User: How can a binder cover a patch of nonpolar side chains while also accommodating the lysines, arginines and glutamates around it? That is the problem posed by this type II toxin-antitoxin system RelE/ParE family toxin from Yokenella regensburgei.

The target is: MMKYLSFIETPLFSRDRHSVMEEDEFQELQSYLLEHHEHGYVIAGTGGCQKIRWSRRNVAGKRGGIRVIYYVRLCSEKIYLLMVYPKNVKDDLTEKEKQAIAKVIHTLR

The starting 88-residue minibinder is: NEEEKEEKLFQFAMELYFIVYRGSGISKEEFEELVSEVVKFLGEDAREDLDTIYDLMKKAEKAKGEEREKLIKKAEKILDKIFEKAQQ

Backbone model:
Amino acid sequence: MMKYLSFIETPLFSRDRHSVMEEDEFQELQSYLLEHHEHGYVIAGTGGCQKIRWSRRNVAGKRGGIRVIYYVRLCSEKIYLLMVYPKNVKDDLTEKEKQAIAKVIHTLR
Amino acid sequence: NEEEKEEKLFQFAMELYFIVYRGSGISKEEFEELVSEVVKFLGEDAREDLDTIYDLMKKAEKAKGEEREKLIKKAEKILDKIFEKAQQ
Repeated sequence: MMKYLSFIETPLFSRDRHSVMEEDEFQELQSYLLEHHEHGYVIAGTGGCQKIRWSRRNVAGKRGGIRVIYYVRLCSEKIYLLMVYPKNVKDDLTEKEKQAIAKVIHTLR
Repeated sequence: NEEEKEEKLFQFAMELYFIVYRGSGISKEEFEELVSEVVKFLGEDAREDLDTIYDLMKKAEKAKGEEREKLIKKAEKILDKIFEKAQQ
């Protein structure tokens, strides 16, 4: 019997991912996170959210890079997908965004 | 069930805190749609607090500096109350 982590998308993530990746690539991202979620960069000030860089298959160069912000809650066997955005559209999270994420994560306790 | 409640709280919190912290120009119509969903889940007593948050955010859009930060902080405290109560 295989163990799975379930994915919970925020409305923000769901709206944005449709503009940056196809469904088959999203499935690849999910498979990657199931195996490698612990390798993401921990974002200070967010209560434990992590960031990975994802290179889109069909977009060459620096425009192909996206950032995926997620939170792993092992006790409930879930990966929460918070945000996704192309690197060339958005720099790092602002301090206000990190504070907002920290408040959101607090609702999970 | 508790798992579904936790997921919904997380999703509503993500939407509402980001609206407050970004101070984005959400339309009244968009906000009312969100309020309808939140109230269905949390109960009608959240509506008054959410309406107050909207008013605070609209004032904050026109304010600057310390006044703006005070208005955002007030809205944040109201959100904190809503979600602390919902977790009880």

Advisor: The binder's first helix lays F10, M14 and F18 against target residues including L82, M83 and V104, while its fourth helix meets target K96, K103 and T107. Every structure and change in binding here is computed, not measured. Each mutant is built on the running best and compared with it.

User: Would you expect E76V to make a stronger or weaker binder?

Advisor: Stronger, by prediction. E76, in helix 4, forms a salt bridge with target K103, whereas valine only grazes that lysine. Binder Y21 now leans against K103, and D80 already offers it a negative charge, so the glutamate may be redundant. E76V enters the running best.

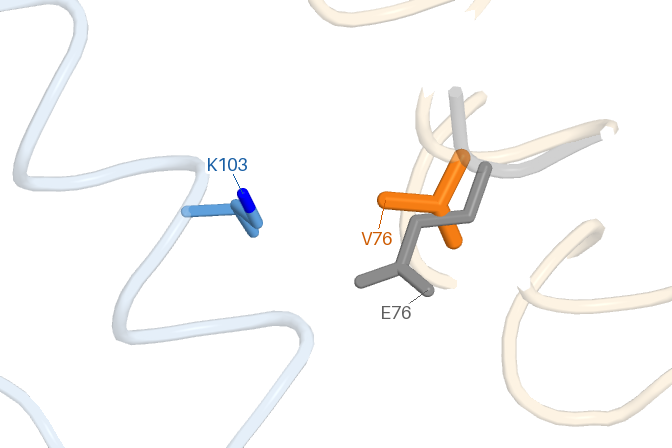
E76V beside target K103, with the old side chain gray, the new one orange and target residues blue. In every panel, a dashed line is a polar contact in that particular model; the text follows the consensus of the predictions, so the two can differ.

User: Would I regret ordering Q11E+M14I+F18Y+Y21R?

Advisor: Probably; predicted binding is much worse, with no reliable placement on the target. In the running best, Q11 hydrogen-bonds to the backbone of target E9, M14 and F18 cover the nonpolar patch, and Y21 lies near target K96 and K103. Like-charge repulsion, a branched side chain or a buried hydroxyl could each hurt.

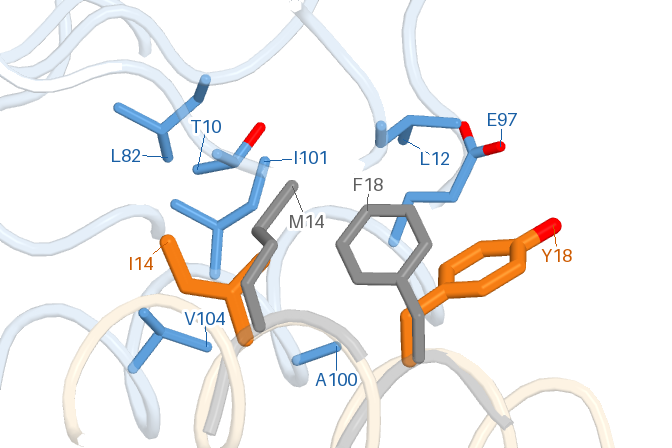
F18Y and M14I laid onto the earlier pose, with target L12, L82, I101 and V104.

User: What does F10L+E69K do to affinity?

Advisor: It is predicted to lower it. F10 reaches target I8, T10, Y80, L82, V104 and L108; the smaller leucine keeps only T10, Y80 and L108, suggesting an underfilled hollow. E69K also removes helix 4's salt bridge to target K96, so either could be responsible.

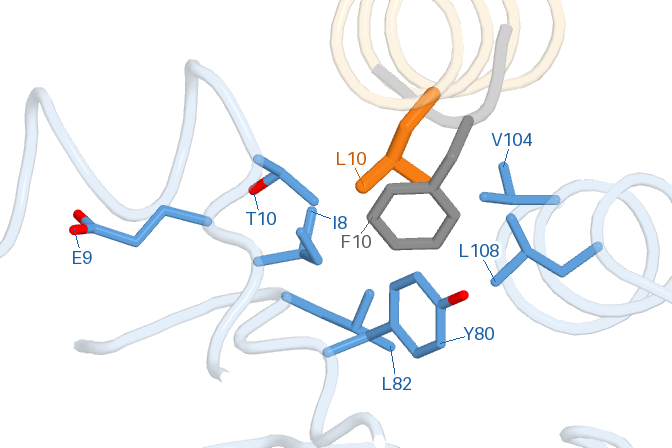
F10L among target I8, T10, Y80, L82, V104 and L108.

User: Predict the consequence of A13V+E15D+Y21F+E69P for target engagement.

Advisor: Probably much weaker engagement. The binder shifts, and F21 meets target E97 and I101 instead of the tyrosine's K96, Q99, A100 and K103. V13 still touches target V104, but D15 trades the salt bridge with target R15 for hydrogen bonds to T10 and the L12 backbone. Proline loses the bridge to target K96 and may disturb helix 4.

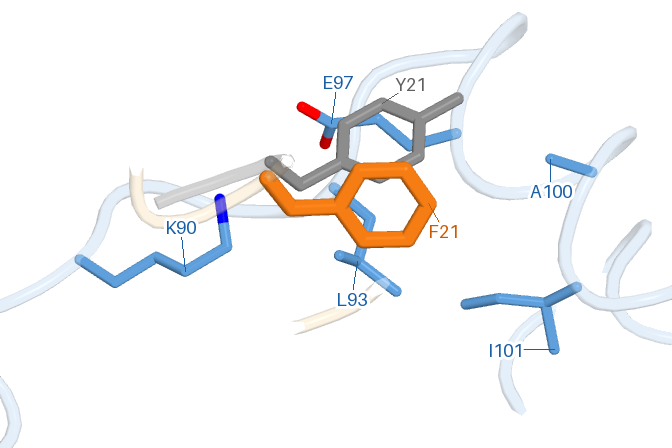
Y21F, with the old binder laid onto the new pose, near target E97, A100 and I101.

User: Is F10L+Y17F+F18L+K73E a stronger or weaker binder?

Advisor: Much weaker, in the prediction. L10 loses target I8, T10 and L82, and L18 touches only L82, giving up M83, E97, A100 and I101. F17 keeps the tyrosine's contacts, and binder position 73 has no lasting ones either way. Shrinking both phenylalanines is the likeliest cause.

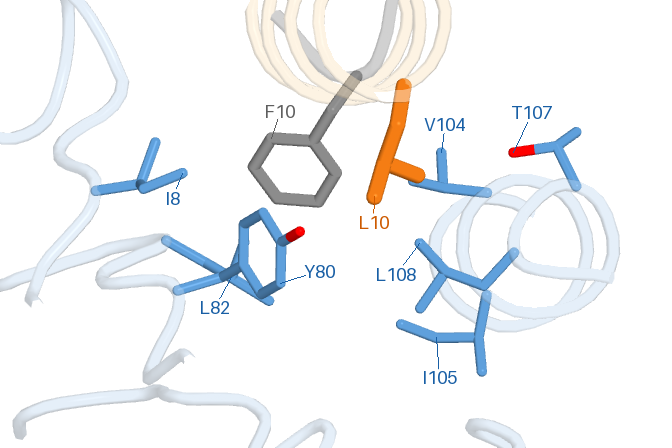
F10L with target Y80, L82, V104 and L108.

User: Is V38T an order I'd regret?

Advisor: Not really; predicted binding is about unchanged. Neither side chain at this helix 2 position engages the target, and their shapes are similar. The running best keeps valine.

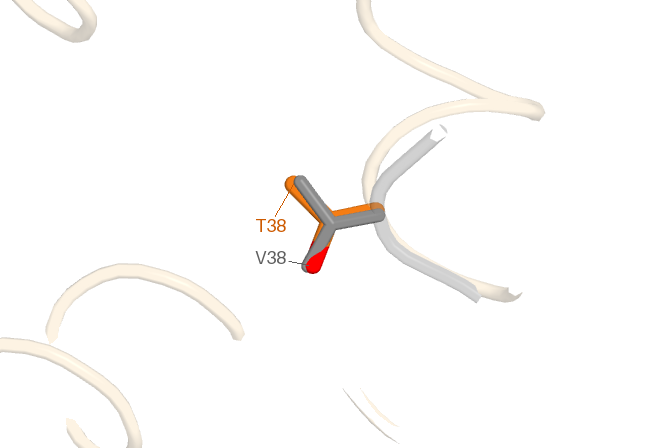
V38T, with no target residue close enough to draw.

User: How does E6W+Y21T affect affinity?

Advisor: Predicted affinity falls sharply. Tryptophan replaces the salt bridge to target R73 with contacts to R73, Y80 and L108, including a backbone hydrogen bond to L108. Threonine retains only target A100, and binder E3 loses its bridge to target K78. The new bulk may not repay the lost charge pairs, though neither substitution is isolated.

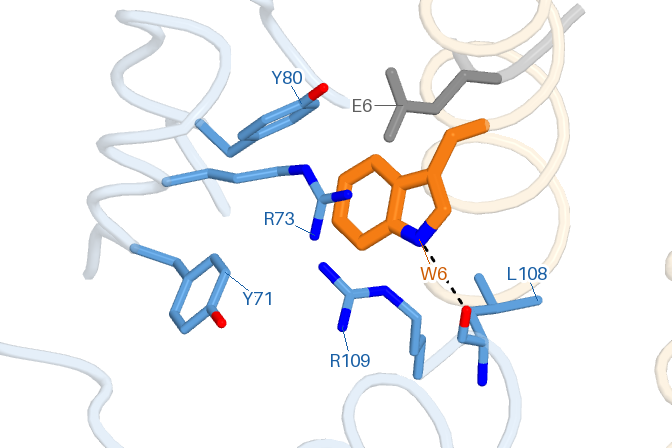
E6W beside target R73, Y80 and L108.

User: What engagement do you predict for E3Q+F10H+Y21L+E69D?

Advisor: Probably far weaker, and no trustworthy bound arrangement emerges. The mutant neutralizes the partner of target K78, shortens that of K96, and removes the ring beside A100 and K103. It also puts polar histidine where F10 meets target V104 and L108, plausibly a costly burial.

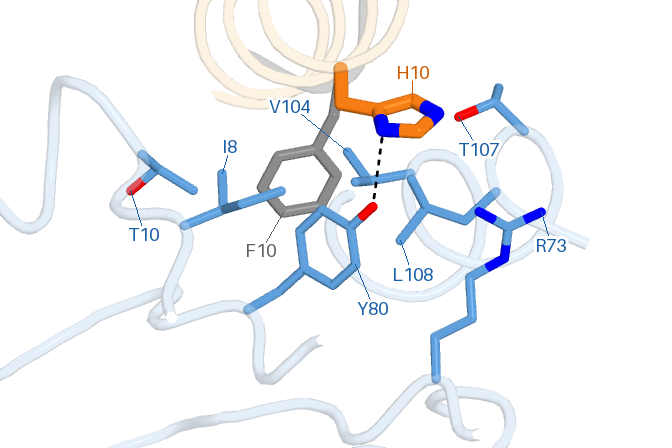
F10H with target T10, Y80, V104 and L108.

User: Stronger or weaker with E15I+F18E+I72L+Q87L?

Advisor: Far weaker, as modelled, with the binding position uncertain. F18E would put a carboxylate against nonpolar target M83 and I101 and near E97, my main suspect. However, the mutant also removes the groups that bond to target R15 and the T107 backbone, and alters I72, which only brushes target K96.

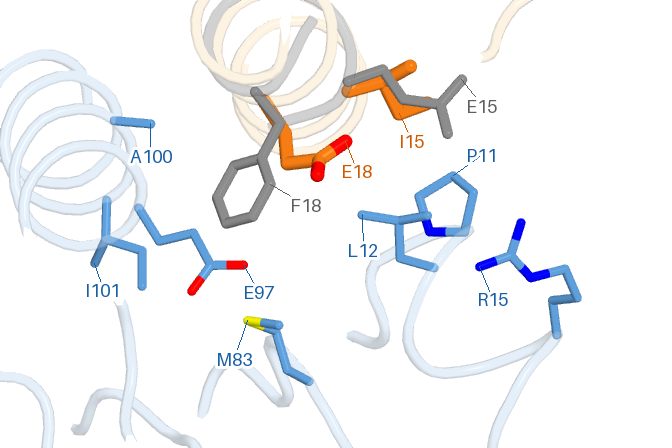
F18E and E15I near target R15, M83, E97 and I101.

User: Would I regret K40D?

Advisor: Not really; computed binding stays comparable. The charge reverses in helix 2, where neither residue makes sustained contact with the target. The running best keeps lysine.

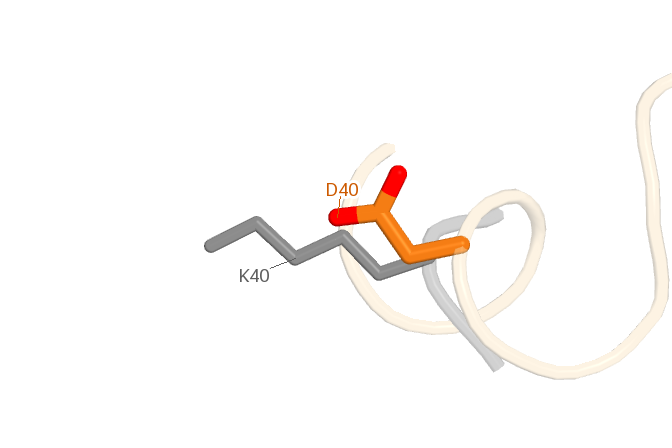
K40D, with no target residue within drawing range.

User: What happens to affinity with K5R+Y21V?

Advisor: It is predicted to rise. Valine touches only target A100, dropping the tyrosine's K96, Q99 and K103, while binder position 5 stays off the target. Binder Q87 gains a hydrogen bond to the backbone of target H106. The ring at 21 appears dispensable, but the contacts don't clearly explain the gain. Both substitutions join the running best.

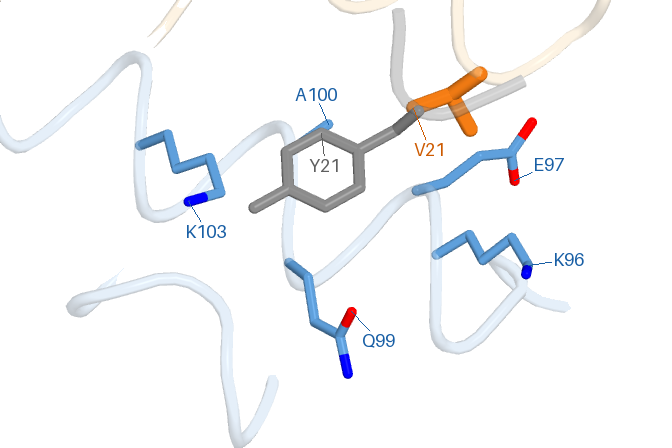
Y21V near target K96, Q99, A100 and K103.

User: Predict engagement for Q11K+I26V+E30N+F83I.

Advisor: Probably stronger. K11 keeps contact with target P11 but loses glutamine's hydrogen bond to the E9 backbone. I83 lightly touches target T107, which F83 no longer holds in the running best. Binder positions 26, in a loop, and 30, in helix 2, stay off the target. These contacts leave the gain unexplained, and all four substitutions are carried forward.

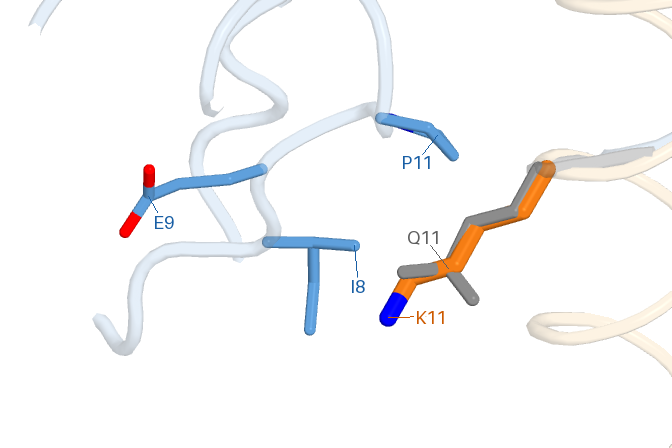
Q11K beside target I8, E9 and P11.

User: Would E7L+A13F+Y17H+F18W bind more strongly or more weakly?

Advisor: Much more weakly, by prediction, without a dependable pose. Binder E7 normally touches target I8, A13 and Y17 flank V104, and F18 nestles among L12, M83 and I101. Larger rings at 13 and 18 could hold helix 1 away from this surface.

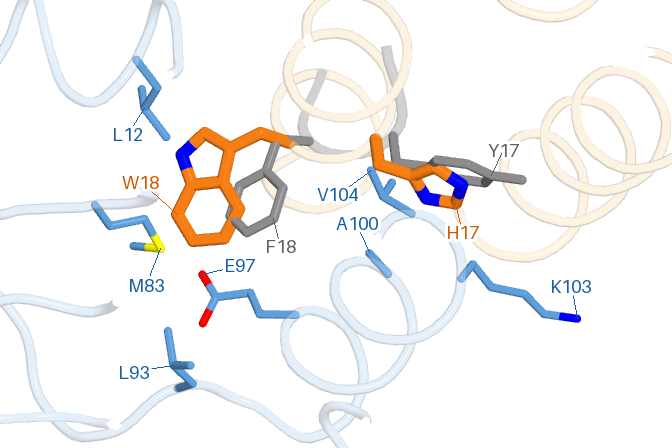
F18W and Y17H with target L12, M83, K103 and V104.

User: Would ordering E69R be a mistake?

Advisor: Not really; predicted binding is similar, and the running best keeps glutamate. Arginine loses the salt bridge to target K96 and finds no replacement, so that pair seems to contribute little. This points to F10L as the likelier liability in F10L+E69K, although the background differs.

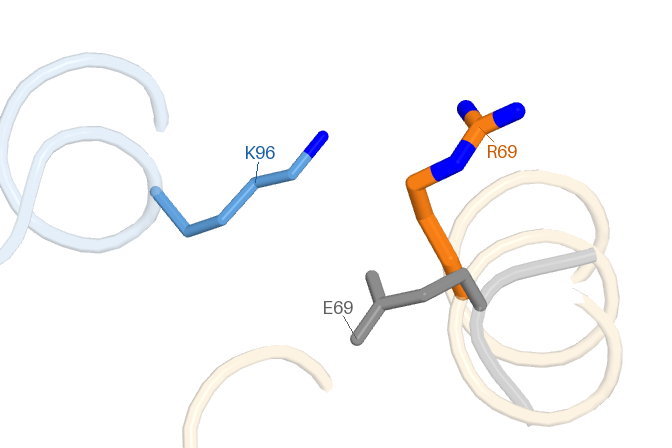
E69R near target K96.

User: What does F10L+K11E+E15L+E48N do to affinity?

Advisor: Predicted affinity drops steeply. L10 loses target T10 and L82, and L15 exchanges the salt bridge with target R15 for contact with P11. E11 still touches target P11, and binder position 48 stays clear. Binder E6 also loses target R73. Leucine at 10 again accompanies a loss, though never alone.

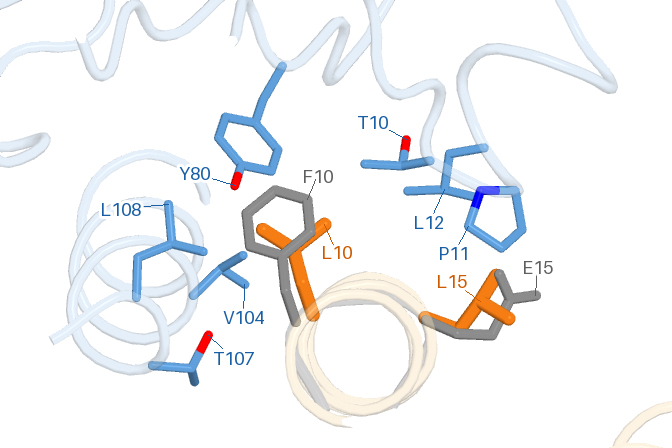
F10L and E15L with target T10, P11, Y80, V104 and L108.

User: How should E7Q+A13K+F18W+V21F change engagement?

Advisor: It probably weakens it. Q7 keeps target I8, K13 adds a hydrogen bond to T107, and F21 adds Q99 and K103. But W18 loses target A100, binder F10 loses L82, and binder E6 loses R73 and L108. The larger side chains may gain peripheral contacts at the expense of the central fit.

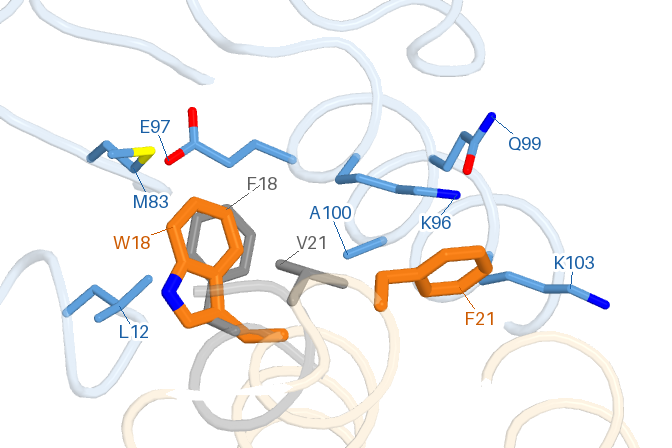
F18W and V21F with target M83, Q99, A100 and K103.

User: Is E3D+M14R+F18W+R22K stronger or weaker?

Advisor: Far weaker, as predicted. The shorter D3 loses the salt bridge to target K78, and W18 loses A100 and I101. R14 hydrogen-bonds to the backbone of target L82 but gives up methionine's nonpolar contacts with L82 and M83, and burying its charge may be costly. K22 preserves the bridge to target E97.

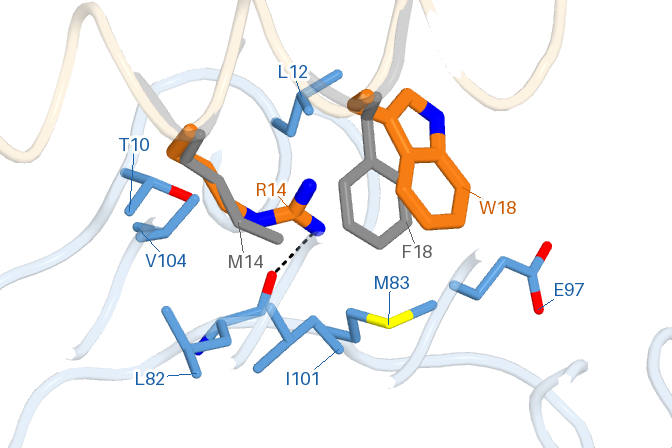
M14R and F18W with target L12, L82, M83, I101 and V104.

User: Which design comes out best overall?

Advisor: The one carrying K5R+Q11K+Y21V+I26V+E30N+E76V+F83I. It has a confidently modelled interface and is predicted to bind far better than the start.

Its sequence is: NEEEREEKLFKFAMELYFIVVRGSGVSKENFEELVSEVVKFLGEDAREDLDTIYDLMKKAEKAKGEEREKLIKKAVKILDKIIEKAQQ

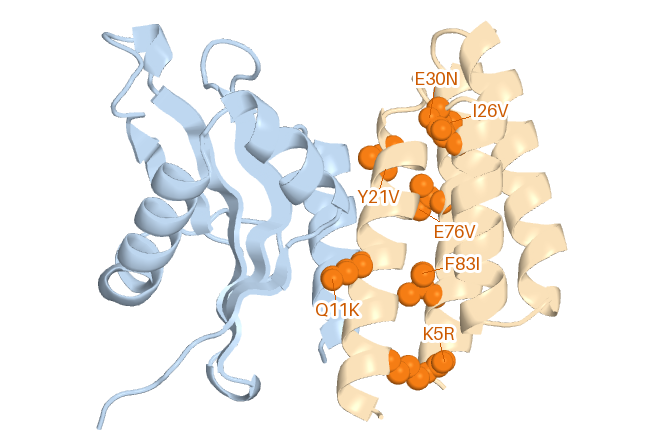
The final complex, with the target pale blue, the binder pale orange and side chains that differ from the start as orange spheres.

User: What does this target want from a binder?

Advisor: The predictions favor a nonpolar stripe along helix 1: F10 against target Y80, L82, V104 and L108, flexible M14 over L82 and M83, and F18 among L12, M83, A100 and I101. Small A13 and aromatic Y17 flank target V104. Every mutant that alters these five positions is predicted to bind worse, although each carries several substitutions.

Around that stripe, the best design pairs binder E3, E6, E15, R22 and D80 with target K78, R73, R15, E97 and K103, respectively, and Q87 hydrogen-bonds to the target backbone at H106. Not every charge pair seems necessary: the one at binder 69 is expendable, and valine is favored over glutamate at 76. A compact valine also suffices at 21.

The predictions argue against shrinking or enlarging the two phenylalanines, putting polar or charged groups into the stripe, and adding bulk at the rim that unsettles the central contacts.